# Mutations in an antibody Fv against a DUF3509 protein

The target is a DUF3509 domain-containing protein from Pseudomonadaceae.

Target sequence: MTLTPDDIARLFELYLPDHACGVTRQEDGAFTLQFTHRSRHDVLTVPGLAASQLASAGLIKRLSLGLAEEFAAAARSHLAFRLA

Starting antibody, numbered sequentially along each chain: VH: QVQLVQSGAEVKKPGASVKVSCKASGYTFTDYSMHWVRQAPGQGLEWIGYINNYLNIIYYNQKFKNRVTMTRDTSTSTAYMELSRLRSEDTAVYYCARSDLRISRSDDGMDIWGQGTTLTVSS VL: DIQMTQSPSSLSASVGDRVTITCKASQSLSYSGYNFLNWYQQKPGKAPKLLIYAASTLQSGVPSRFSGSGSGTDFTLTISPVQAEDFATYYCQQSYDDQSTFGAGTKLELK

The two are predicted to dock like this:
Amino acid sequence: MTLTPDDIARLFELYLPDHACGVTRQEDGAFTLQFTHRSRHDVLTVPGLAASQLASAGLIKRLSLGLAEEFAAAARSHLAFRLA
Amino acid sequence: QVQLVQSGAEVKKPGASVKVSCKASGYTFTDYSMHWVRQAPGQGLEWIGYINNYLNIIYYNQKFKNRVTMTRDTSTSTAYMELSRLRSEDTAVYYCARSDLRISRSDDGMDIWGQGTTLTVSS
Amino acid sequence: DIQMTQSPSSLSASVGDRVTITCKASQSLSYSGYNFLNWYQQKPGKAPKLLIYAASTLQSGVPSRFSGSGSGTDFTLTISPVQAEDFATYYCQQSYDDQSTFGAGTKLELK
Repeated sequence: MTLTPDDIARLFELYLPDHACGVTRQEDGAFTLQFTHRSRHDVLTVPGLAASQLASAGLIKRLSLGLAEEFAAAARSHLAFRLA
Repeated sequence: QVQLVQSGAEVKKPGASVKVSCKASGYTFTDYSMHWVRQAPGQGLEWIGYINNYLNIIYYNQKFKNRVTMTRDTSTSTAYMELSRLRSEDTAVYYCARSDLRISRSDDGMDIWGQGTTLTVSS
Repeated sequence: DIQMTQSPSSLSASVGDRVTITCKASQSLSYSGYNFLNWYQQKPGKAPKLLIYAASTLQSGVPSRFSGSGSGTDFTLTISPVQAEDFATYYCQQSYDDQSTFGAGTKLELK
């Protein structure tokens, strides 16, 4: 099944519900992902993703798990700093 | 309580089609995918495909790609699997099973299964 | 297509025994610390029941005598101690790929 940029964005938002996801195509055909935290409004940009890396729901789920771990690690760092 | 209730047993002749329904209750249907899995008599489990109930994104086992159609109706919380051009080898119990779409649990196991629908294909 | 090789195909045990069942994938099922491998129990005439997901996480309501371990391509389900109600067929399943696959099953029988 072929995923549209909207499908990709909606899948990322399904897997990472605390973030809005924007998907834009670069001139070279690669994709840029932009994640905006819905309450904090901080932004993470992931440029240069090949279409093949985003070609299926399974690939996006796995990328989302990796991103969720990075987001959780960043949040734990911020919380630990505030409690210290 | 969370449950999946499937349509009743079917007896079909070769060349016919069957459409099995799976009605979900007790949970938010669009938070889950629906899988279809079959089991021929005395055999193991065979995955047929899944449908993302929220986004209507569908993946089929390539073995069945040209014979199977999966659909869902979010207004009735019901998933459907239609198998066409039936042959005797399609005799099996057909299960629907849900898996969580939300990654917060890291949970993609099939945690709730329907009771199964027995399909018999015979001349 | 990810192939799942499950062994043994059957084994006999007594109540109280420790039993191990293995599952080997044709490619890694691990990504970013997550293992896309699930275990199911099935009794005759019944739908399968999820026991373990993410290789090692026990499903709610499943007794602690069931445990799962492994990563990459090699995974193990352990039942210790075996109880009378555990005689059943066990399946592994990969959820790494969009096209999921099951192992062929392992039948656990009373000795």

All structures and outcomes here are computed predictions, not experimental measurements.

## 1. Heavy-chain Ile57 to Leu

Heavy-chain Ile57, in CDR-H2, lies against target Met1, Leu3 and Leu11. In the prediction, the Leu variant seems to bind less strongly than the starting design, which remains our reference, the best design so far. Leu keeps both target leucines but loses Met1, suggesting that side-chain branching matters here.

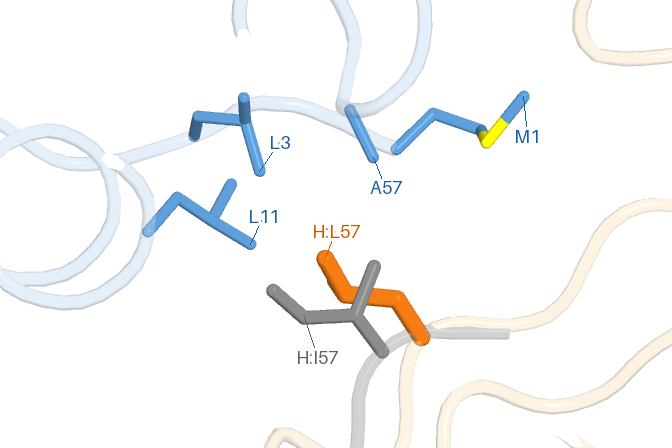
Heavy-chain Ile57 (gray) to Leu (orange), with target Met1, Leu3, Leu11 and Ala57 in blue. Only one of the repeated predictions is pictured each time, with dashes for its possible hydrogen bonds; some don't hold up in repeat predictions, and the text doesn't count them.

## 2. Heavy-chain Ile103 to Asp

In CDR-H3, Ile103 touches target Tyr15, Lys61, Ser64 and Leu65. Mutation to Asp tightens the predicted hold, and this design becomes the reference. The old packing gives way to a backbone-to-backbone hydrogen bond with target Leu14, while heavy-chain Ser104 settles against target Tyr15. The gain may reflect loop placement more than the new charge.

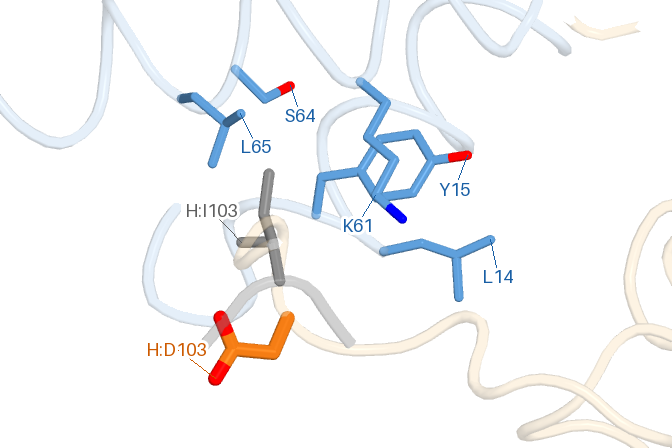
Heavy-chain Ile103 to Asp, with target Leu14, Tyr15, Lys61, Ser64 and Leu65.

## 3. Heavy-chain Ile57 to Leu, alongside Asp103

In the new reference, heavy-chain Ile57 still covers target Met1, Leu3 and Leu11. The Leu variant is again a weaker predicted binder. This time it loses target Leu11. In both settings Leu reaches only part of the patch, so Ile probably has the better shape.

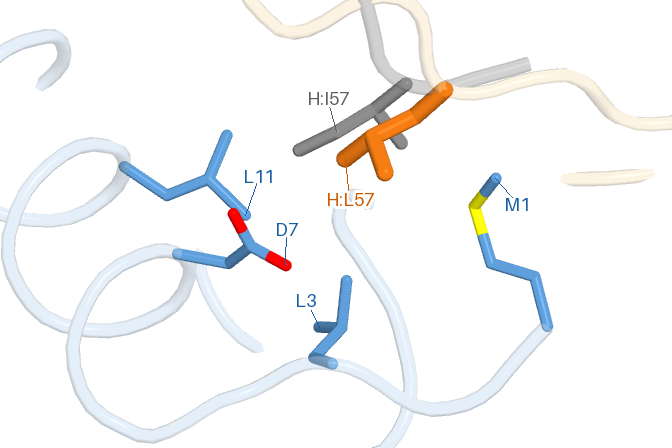
Heavy-chain Ile57 to Leu, with target Met1, Leu3, Asp7 and Leu11.

## 4. Light-chain Asp98 to Lys

Asp98, in CDR-L3, hydrogen-bonds to target Ser56 and the backbone of target Gly58. The Lys variant is predicted to bind far less strongly than the reference. It cannot be placed reliably on the target, so its contacts are unknown. A likely cause is that the longer, positive side chain cannot accept hydrogen bonds as a carboxylate does.

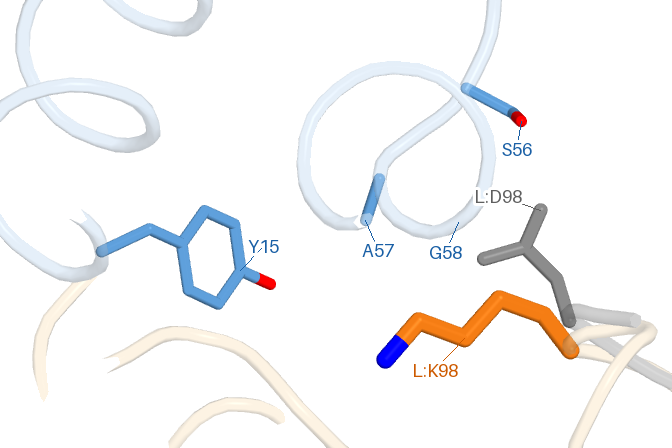
Light-chain Asp98 to Lys, laid onto the earlier pose, with target Ser56, Ala57 and Gly58.

## 5. Heavy-chain Leu55 to Val

Leu55, in CDR-H2, rests on target Arg10 and Leu11. Shortening it to Val loosens the modelled hold. Val keeps both partners, but heavy-chain Tyr59 loses its packing against target Ser56. Perhaps the loop must adjust to bring the shorter side chain into reach.

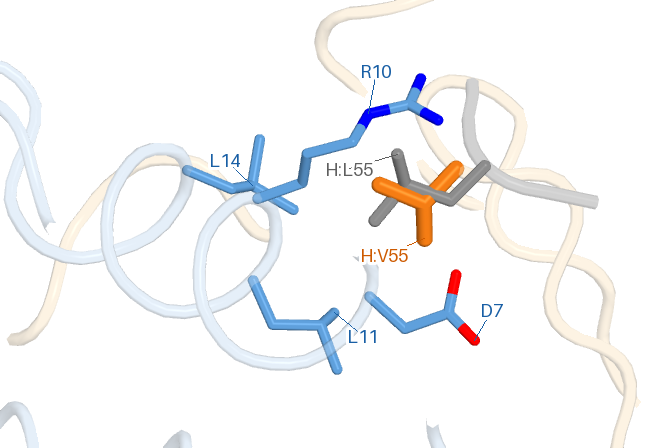
Heavy-chain Leu55 to Val, with target Asp7, Arg10, Leu11 and Leu14.

## 6. Heavy-chain Asn52 to Ile

Asn52, also in CDR-H2, only grazes target Leu11 and Leu14. The Ile variant is a stronger predicted binder and becomes the reference, carrying heavy-chain Asp103 with it. Its contacts remain light but extend to target Tyr15 and Ala57. These largely nonpolar surroundings probably suit a hydrocarbon better than an amide, which is costly to remove from water.

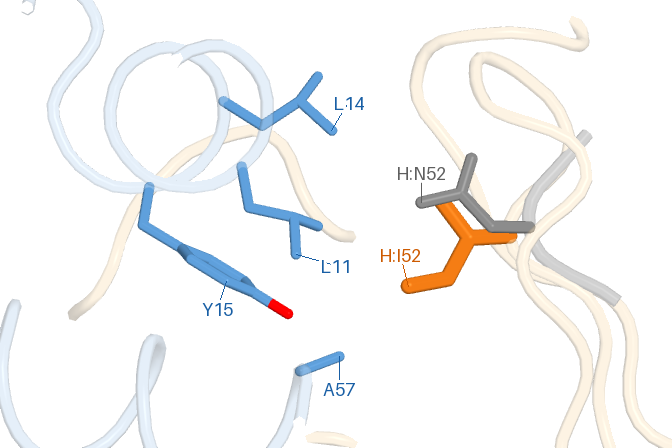
Heavy-chain Asn52 to Ile, with target Leu11, Leu14, Tyr15 and Ala57.

## 7. Light-chain Asp97 to Thr

Asp97, in CDR-L3, brushes target Arg62. The Thr variant seems, by computation, to bind less strongly than the reference. The antibody shifts, leaving Thr near target Ala55 and Ser56. New hydrogen bonds form to target Arg10 and Tyr15, but CDR-H2 loses packing: Tyr54 from target Arg10, and Ile57 from target Met1 and Leu3. The negative charge may help orient the antibody.

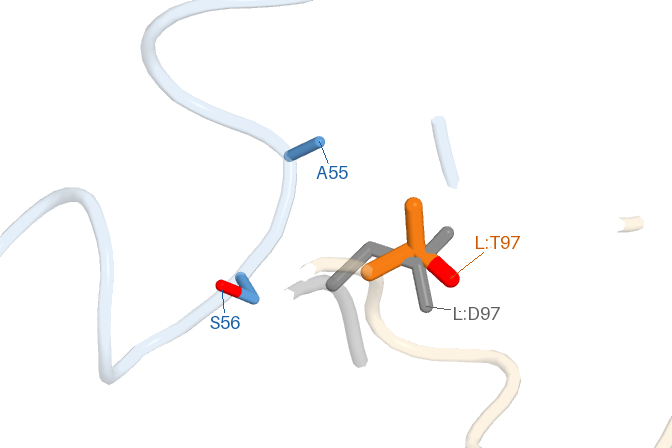
Light-chain Asp97 to Thr, overlaid in the new pose, with target Ala55 and Ser56.

## 8. Heavy-chain Arg102 to Gly

Arg102, in CDR-H3, makes only glancing contact with target Leu14 and Pro17. Mutation to Gly leaves the predicted hold looser. Gly just reaches target Tyr15, and heavy-chain Tyr54 and Ile57 lose the same contacts as in design 7. Added flexibility or the loss of the long, charged side chain could be responsible.

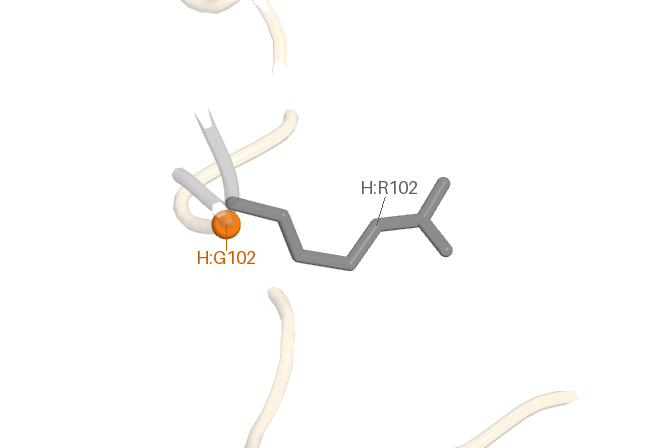
Heavy-chain Arg102 to Gly, overlaid in the new pose, with no target residue close enough to draw.

## 9. Heavy-chain Arg102 to Leu

The same arginine, at the edge of target Leu14 and Pro17, now becomes Leu. This design is computed to be a weaker binder than the reference. Leu packs against target Leu14, but the antibody shifts and, despite other new contacts, gives up the same CDR-H2 packing. Since both Gly and Leu fall short, Arg may support the overall binding geometry.

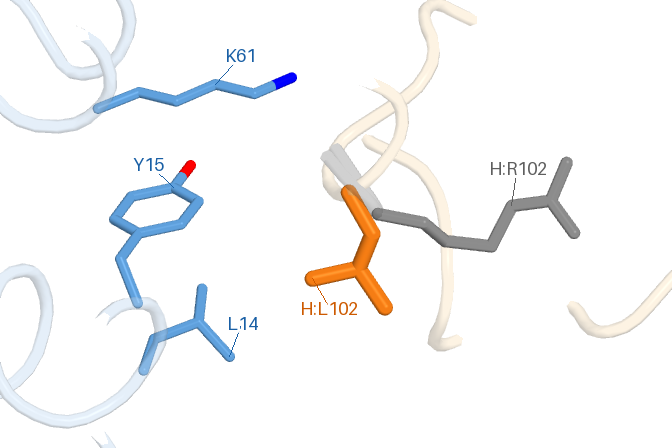
Heavy-chain Arg102 to Leu, overlaid in the new pose, with target Leu14, Tyr15 and Lys61.

## 10. Light-chain Tyr31 to Phe

Tyr31, in CDR-L1, lies against target Arg62. The Phe variant is expected to bind about as strongly as the reference, which stays unchanged. Phe keeps the contact, so the ring appears sufficient without its hydroxyl.

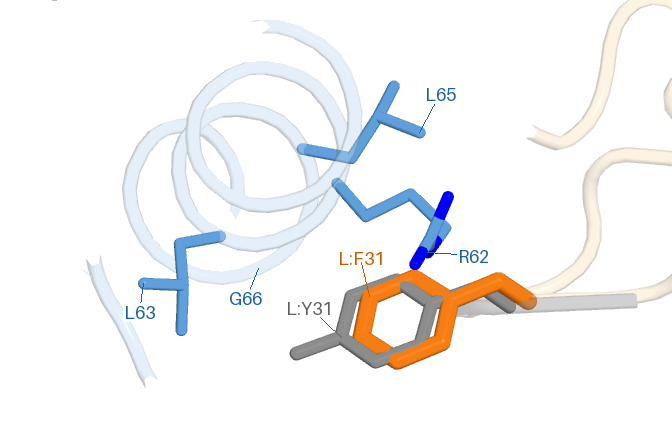
Light-chain Tyr31 to Phe, with target Arg62, Leu63, Leu65 and Gly66.

## 11. Heavy-chain Tyr59 to Asn

Tyr59, in CDR-H2, covers target Ser56 and Ala57 and hydrogen-bonds to the latter's backbone. Mutation to Asn leaves the predicted hold far looser. Asn makes no lasting target contact. Although it can form hydrogen bonds, it is probably too short to reach this partner, and it lacks the ring's packing surface.

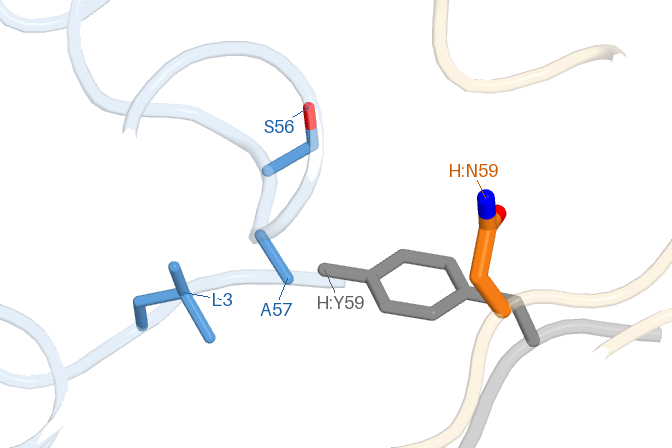
Heavy-chain Tyr59 to Asn, with target Leu3, Ser56 and Ala57.

## 12. Light-chain Phe36 to Tyr

Phe36, in CDR-L1, contacts target Lys61, Arg62 and Leu65. The Tyr variant is modelled as a roughly equal binder and is not carried forward. Tyr retains only Arg62. Meanwhile, heavy-chain Arg105 gains a salt bridge to target Glu69, and heavy-chain Ser104 loses packing against target Tyr15. These changes may cancel.

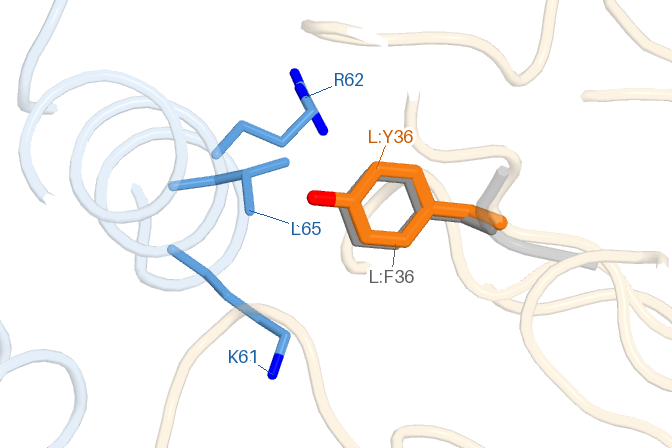
Light-chain Phe36 to Tyr, with target Lys61, Arg62 and Leu65.

## 13. Light-chain Ser32 to Pro

Ser32, in CDR-L1, touches target Leu65. The Pro variant seems to bind about as strongly in the prediction, and the reference keeps Ser. Pro has no persistent target contact. Possible compensation comes from a salt bridge between heavy-chain Arg105 and target Glu69, and a hydrogen bond from light-chain Tyr31 to the backbone of target Arg62.

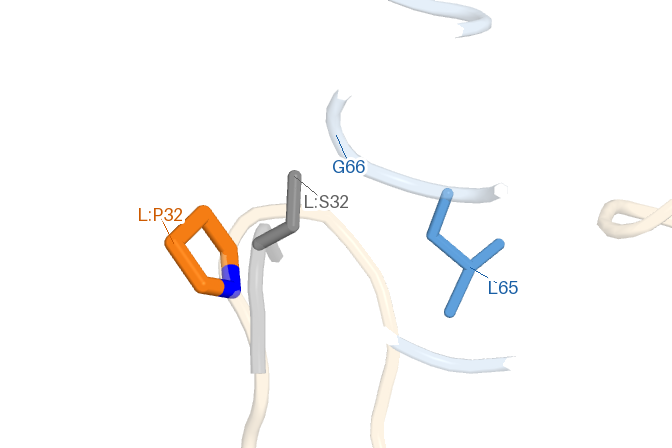
Light-chain Ser32 to Pro, with target Leu65 and Gly66.

## 14. Light-chain Ser32 to Phe

Here the same serine beside target Leu65 becomes Phe. The mutation loosens the computed hold. The ring reaches target Arg62, Leu63 and Gly66, but heavy-chain Tyr54 and Ser104 lose their packing against target Arg10 and Tyr15, respectively. Extra bulk on the light chain may disturb how the heavy chain sits.

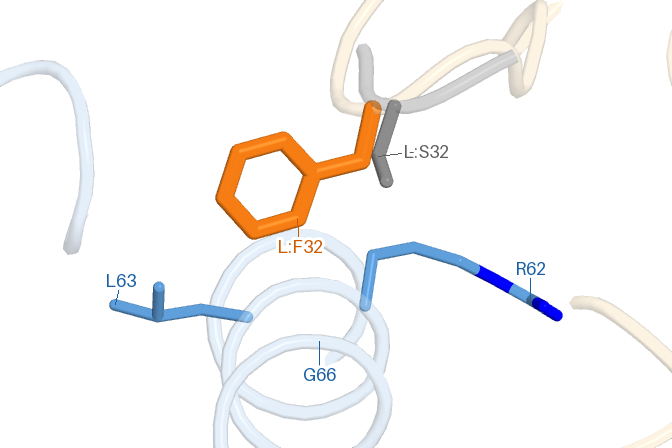
Light-chain Ser32 to Phe, overlaid in the new pose, with target Arg62, Leu63 and Gly66.

## 15. Heavy-chain Ser104 to Asp

Ser104, in CDR-H3, nestles among target Tyr15, Ser64 and Leu65, and shares a backbone hydrogen bond with that tyrosine. The Asp variant is a weaker predicted binder than the reference. Asp merely skims target Leu65, the hydrogen bond disappears, and CDR-H2 loses contacts too. A larger, charged group probably fits this space poorly.

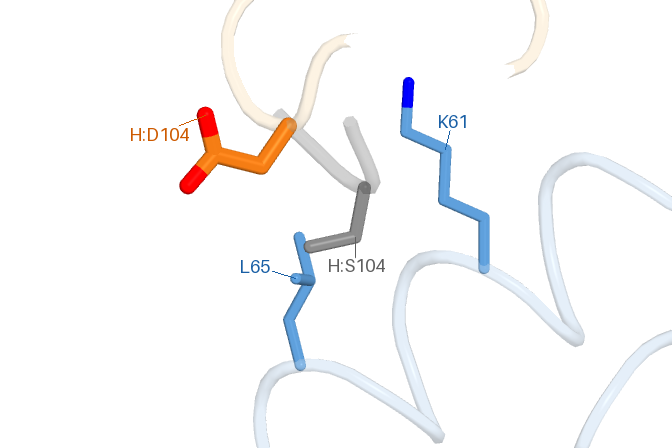
Heavy-chain Ser104 to Asp, overlaid in the new pose, with target Lys61 and Leu65.

## 16. Light-chain Tyr34 to Asp

Tyr34, in CDR-L1, leans on target Leu65. The Asp variant is predicted to bind far less strongly than the reference. Asp finds no stable partner, and the heavy chain loses some packing at target Met1, Arg10 and Tyr15. A short carboxylate is presumably a poor substitute for a ring covering a leucine.

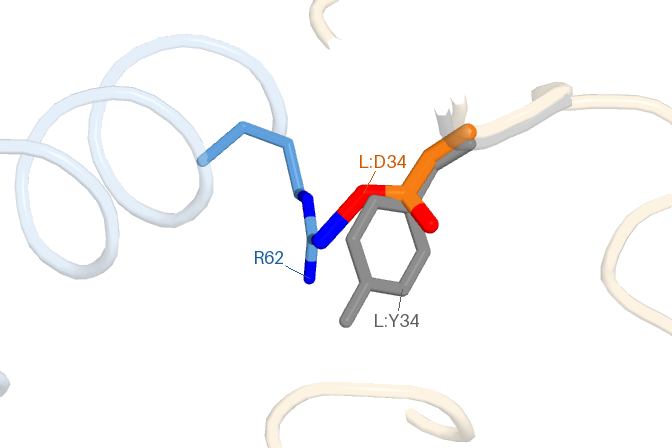
Light-chain Tyr34 to Asp, overlaid in the new pose, with target Arg62.

## 17. Heavy-chain Asp103 to Ile

In the reference, heavy-chain Asp103 only lightly touches target Leu14, Tyr15 and Pro17. Returning it to Ile tightens the predicted hold, giving a new reference. Ile packs against target Tyr15, Leu16 and Leu65 and takes over the backbone hydrogen bond to Tyr15 from heavy-chain Ser104. Heavy-chain Ile52 now packs against target Leu11, and heavy-chain Leu55 and Leu101 against target Leu14.

This reverses the preference in design 2. The only other sequence difference is heavy-chain Ile52, which may let Ile103 sit more favorably.

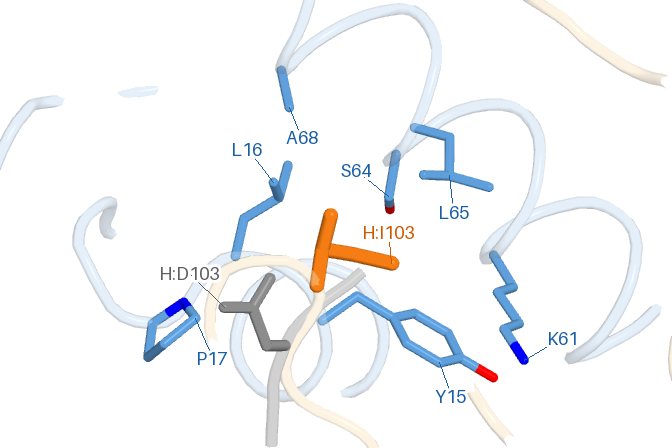
Heavy-chain Asp103 to Ile, with target Tyr15, Leu16, Pro17 and Leu65.

## 18. Heavy-chain Ile103 to Phe

Heavy-chain Ile103, lying among target Tyr15, Leu16 and Leu65, now becomes Phe. This variant is modelled as a weaker binder than the reference. Phe keeps the backbone hydrogen bond and the other packing but loses target Leu16. Its flat ring probably matches this surface less well than branched Ile.

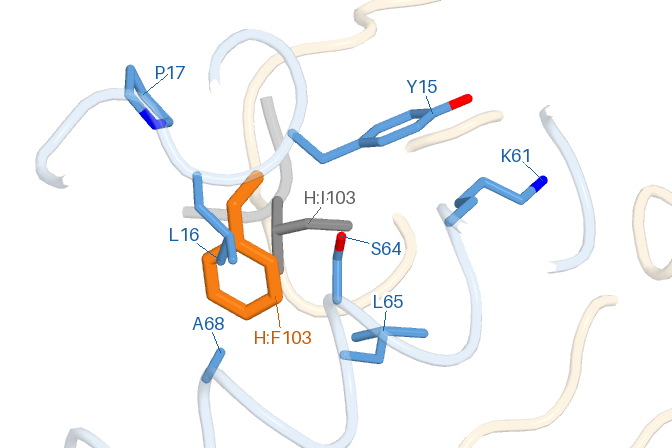
Heavy-chain Ile103 to Phe, with target Tyr15, Leu16, Pro17 and Leu65.

## The best design and what the target wants

The best design overall is design 17: VH: QVQLVQSGAEVKKPGASVKVSCKASGYTFTDYSMHWVRQAPGQGLEWIGYIINYLNIIYYNQKFKNRVTMTRDTSTSTAYMELSRLRSEDTAVYYCARSDLRISRSDDGMDIWGQGTTLTVSS VL: DIQMTQSPSSLSASVGDRVTITCKASQSLSYSGYNFLNWYQQKPGKAPKLLIYAASTLQSGVPSRFSGSGSGTDFTLTISPVQAEDFATYYCQQSYDDQSTFGAGTKLELK

It has a confidently modelled interface and is predicted to bind far better than the start. Because heavy-chain position 103 returns to Ile, the only net mutation is heavy-chain Asn52 to Ile.

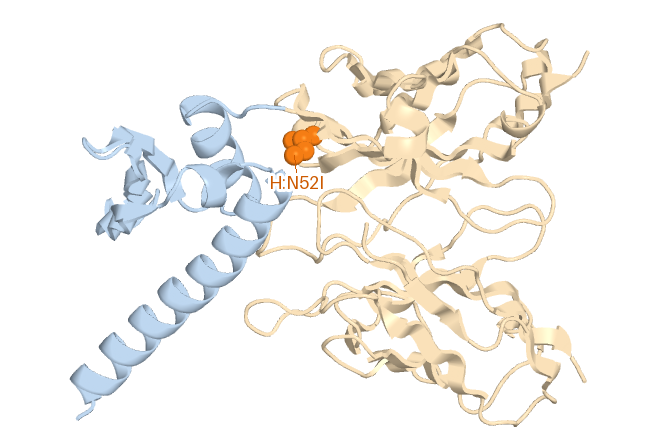
The final complex, with the target pale blue, the antibody pale orange and the side chain changed from the start, heavy-chain Ile52, as orange spheres.

On the heavy chain, the predictions favor well-fitted hydrophobic side chains. Ile52, Tyr54, Leu55, Ile57 and Leu101 cover the patch around target Leu3, Leu11 and Leu14. With Ile52 present, Ile is also preferred at heavy-chain 103, spanning target Tyr15 and Leu65.

On the light chain, they favor aromatic rings at 31, 34 and 36 against target Arg62 and Leu65, with the hydroxyl optional at 31 and 36. Light-chain Tyr96 also contacts target Arg62, and heavy-chain Asp108 forms a salt bridge with target Lys61, though neither is varied here.

The largest predicted losses come from replacing light-chain Tyr34 or either hydrogen-bonding partner of the target's Ser56 to Gly58 stretch, heavy-chain Tyr59 and light-chain Asp98. The predictions also disfavor Val at heavy-chain 55, Leu at 57, Phe at 103 and Asp at 104, as well as a bulky ring at light-chain 32. They favor keeping heavy-chain Arg102 and light-chain Asp97, whose replacements weaken predicted binding even though these residues make little direct contact.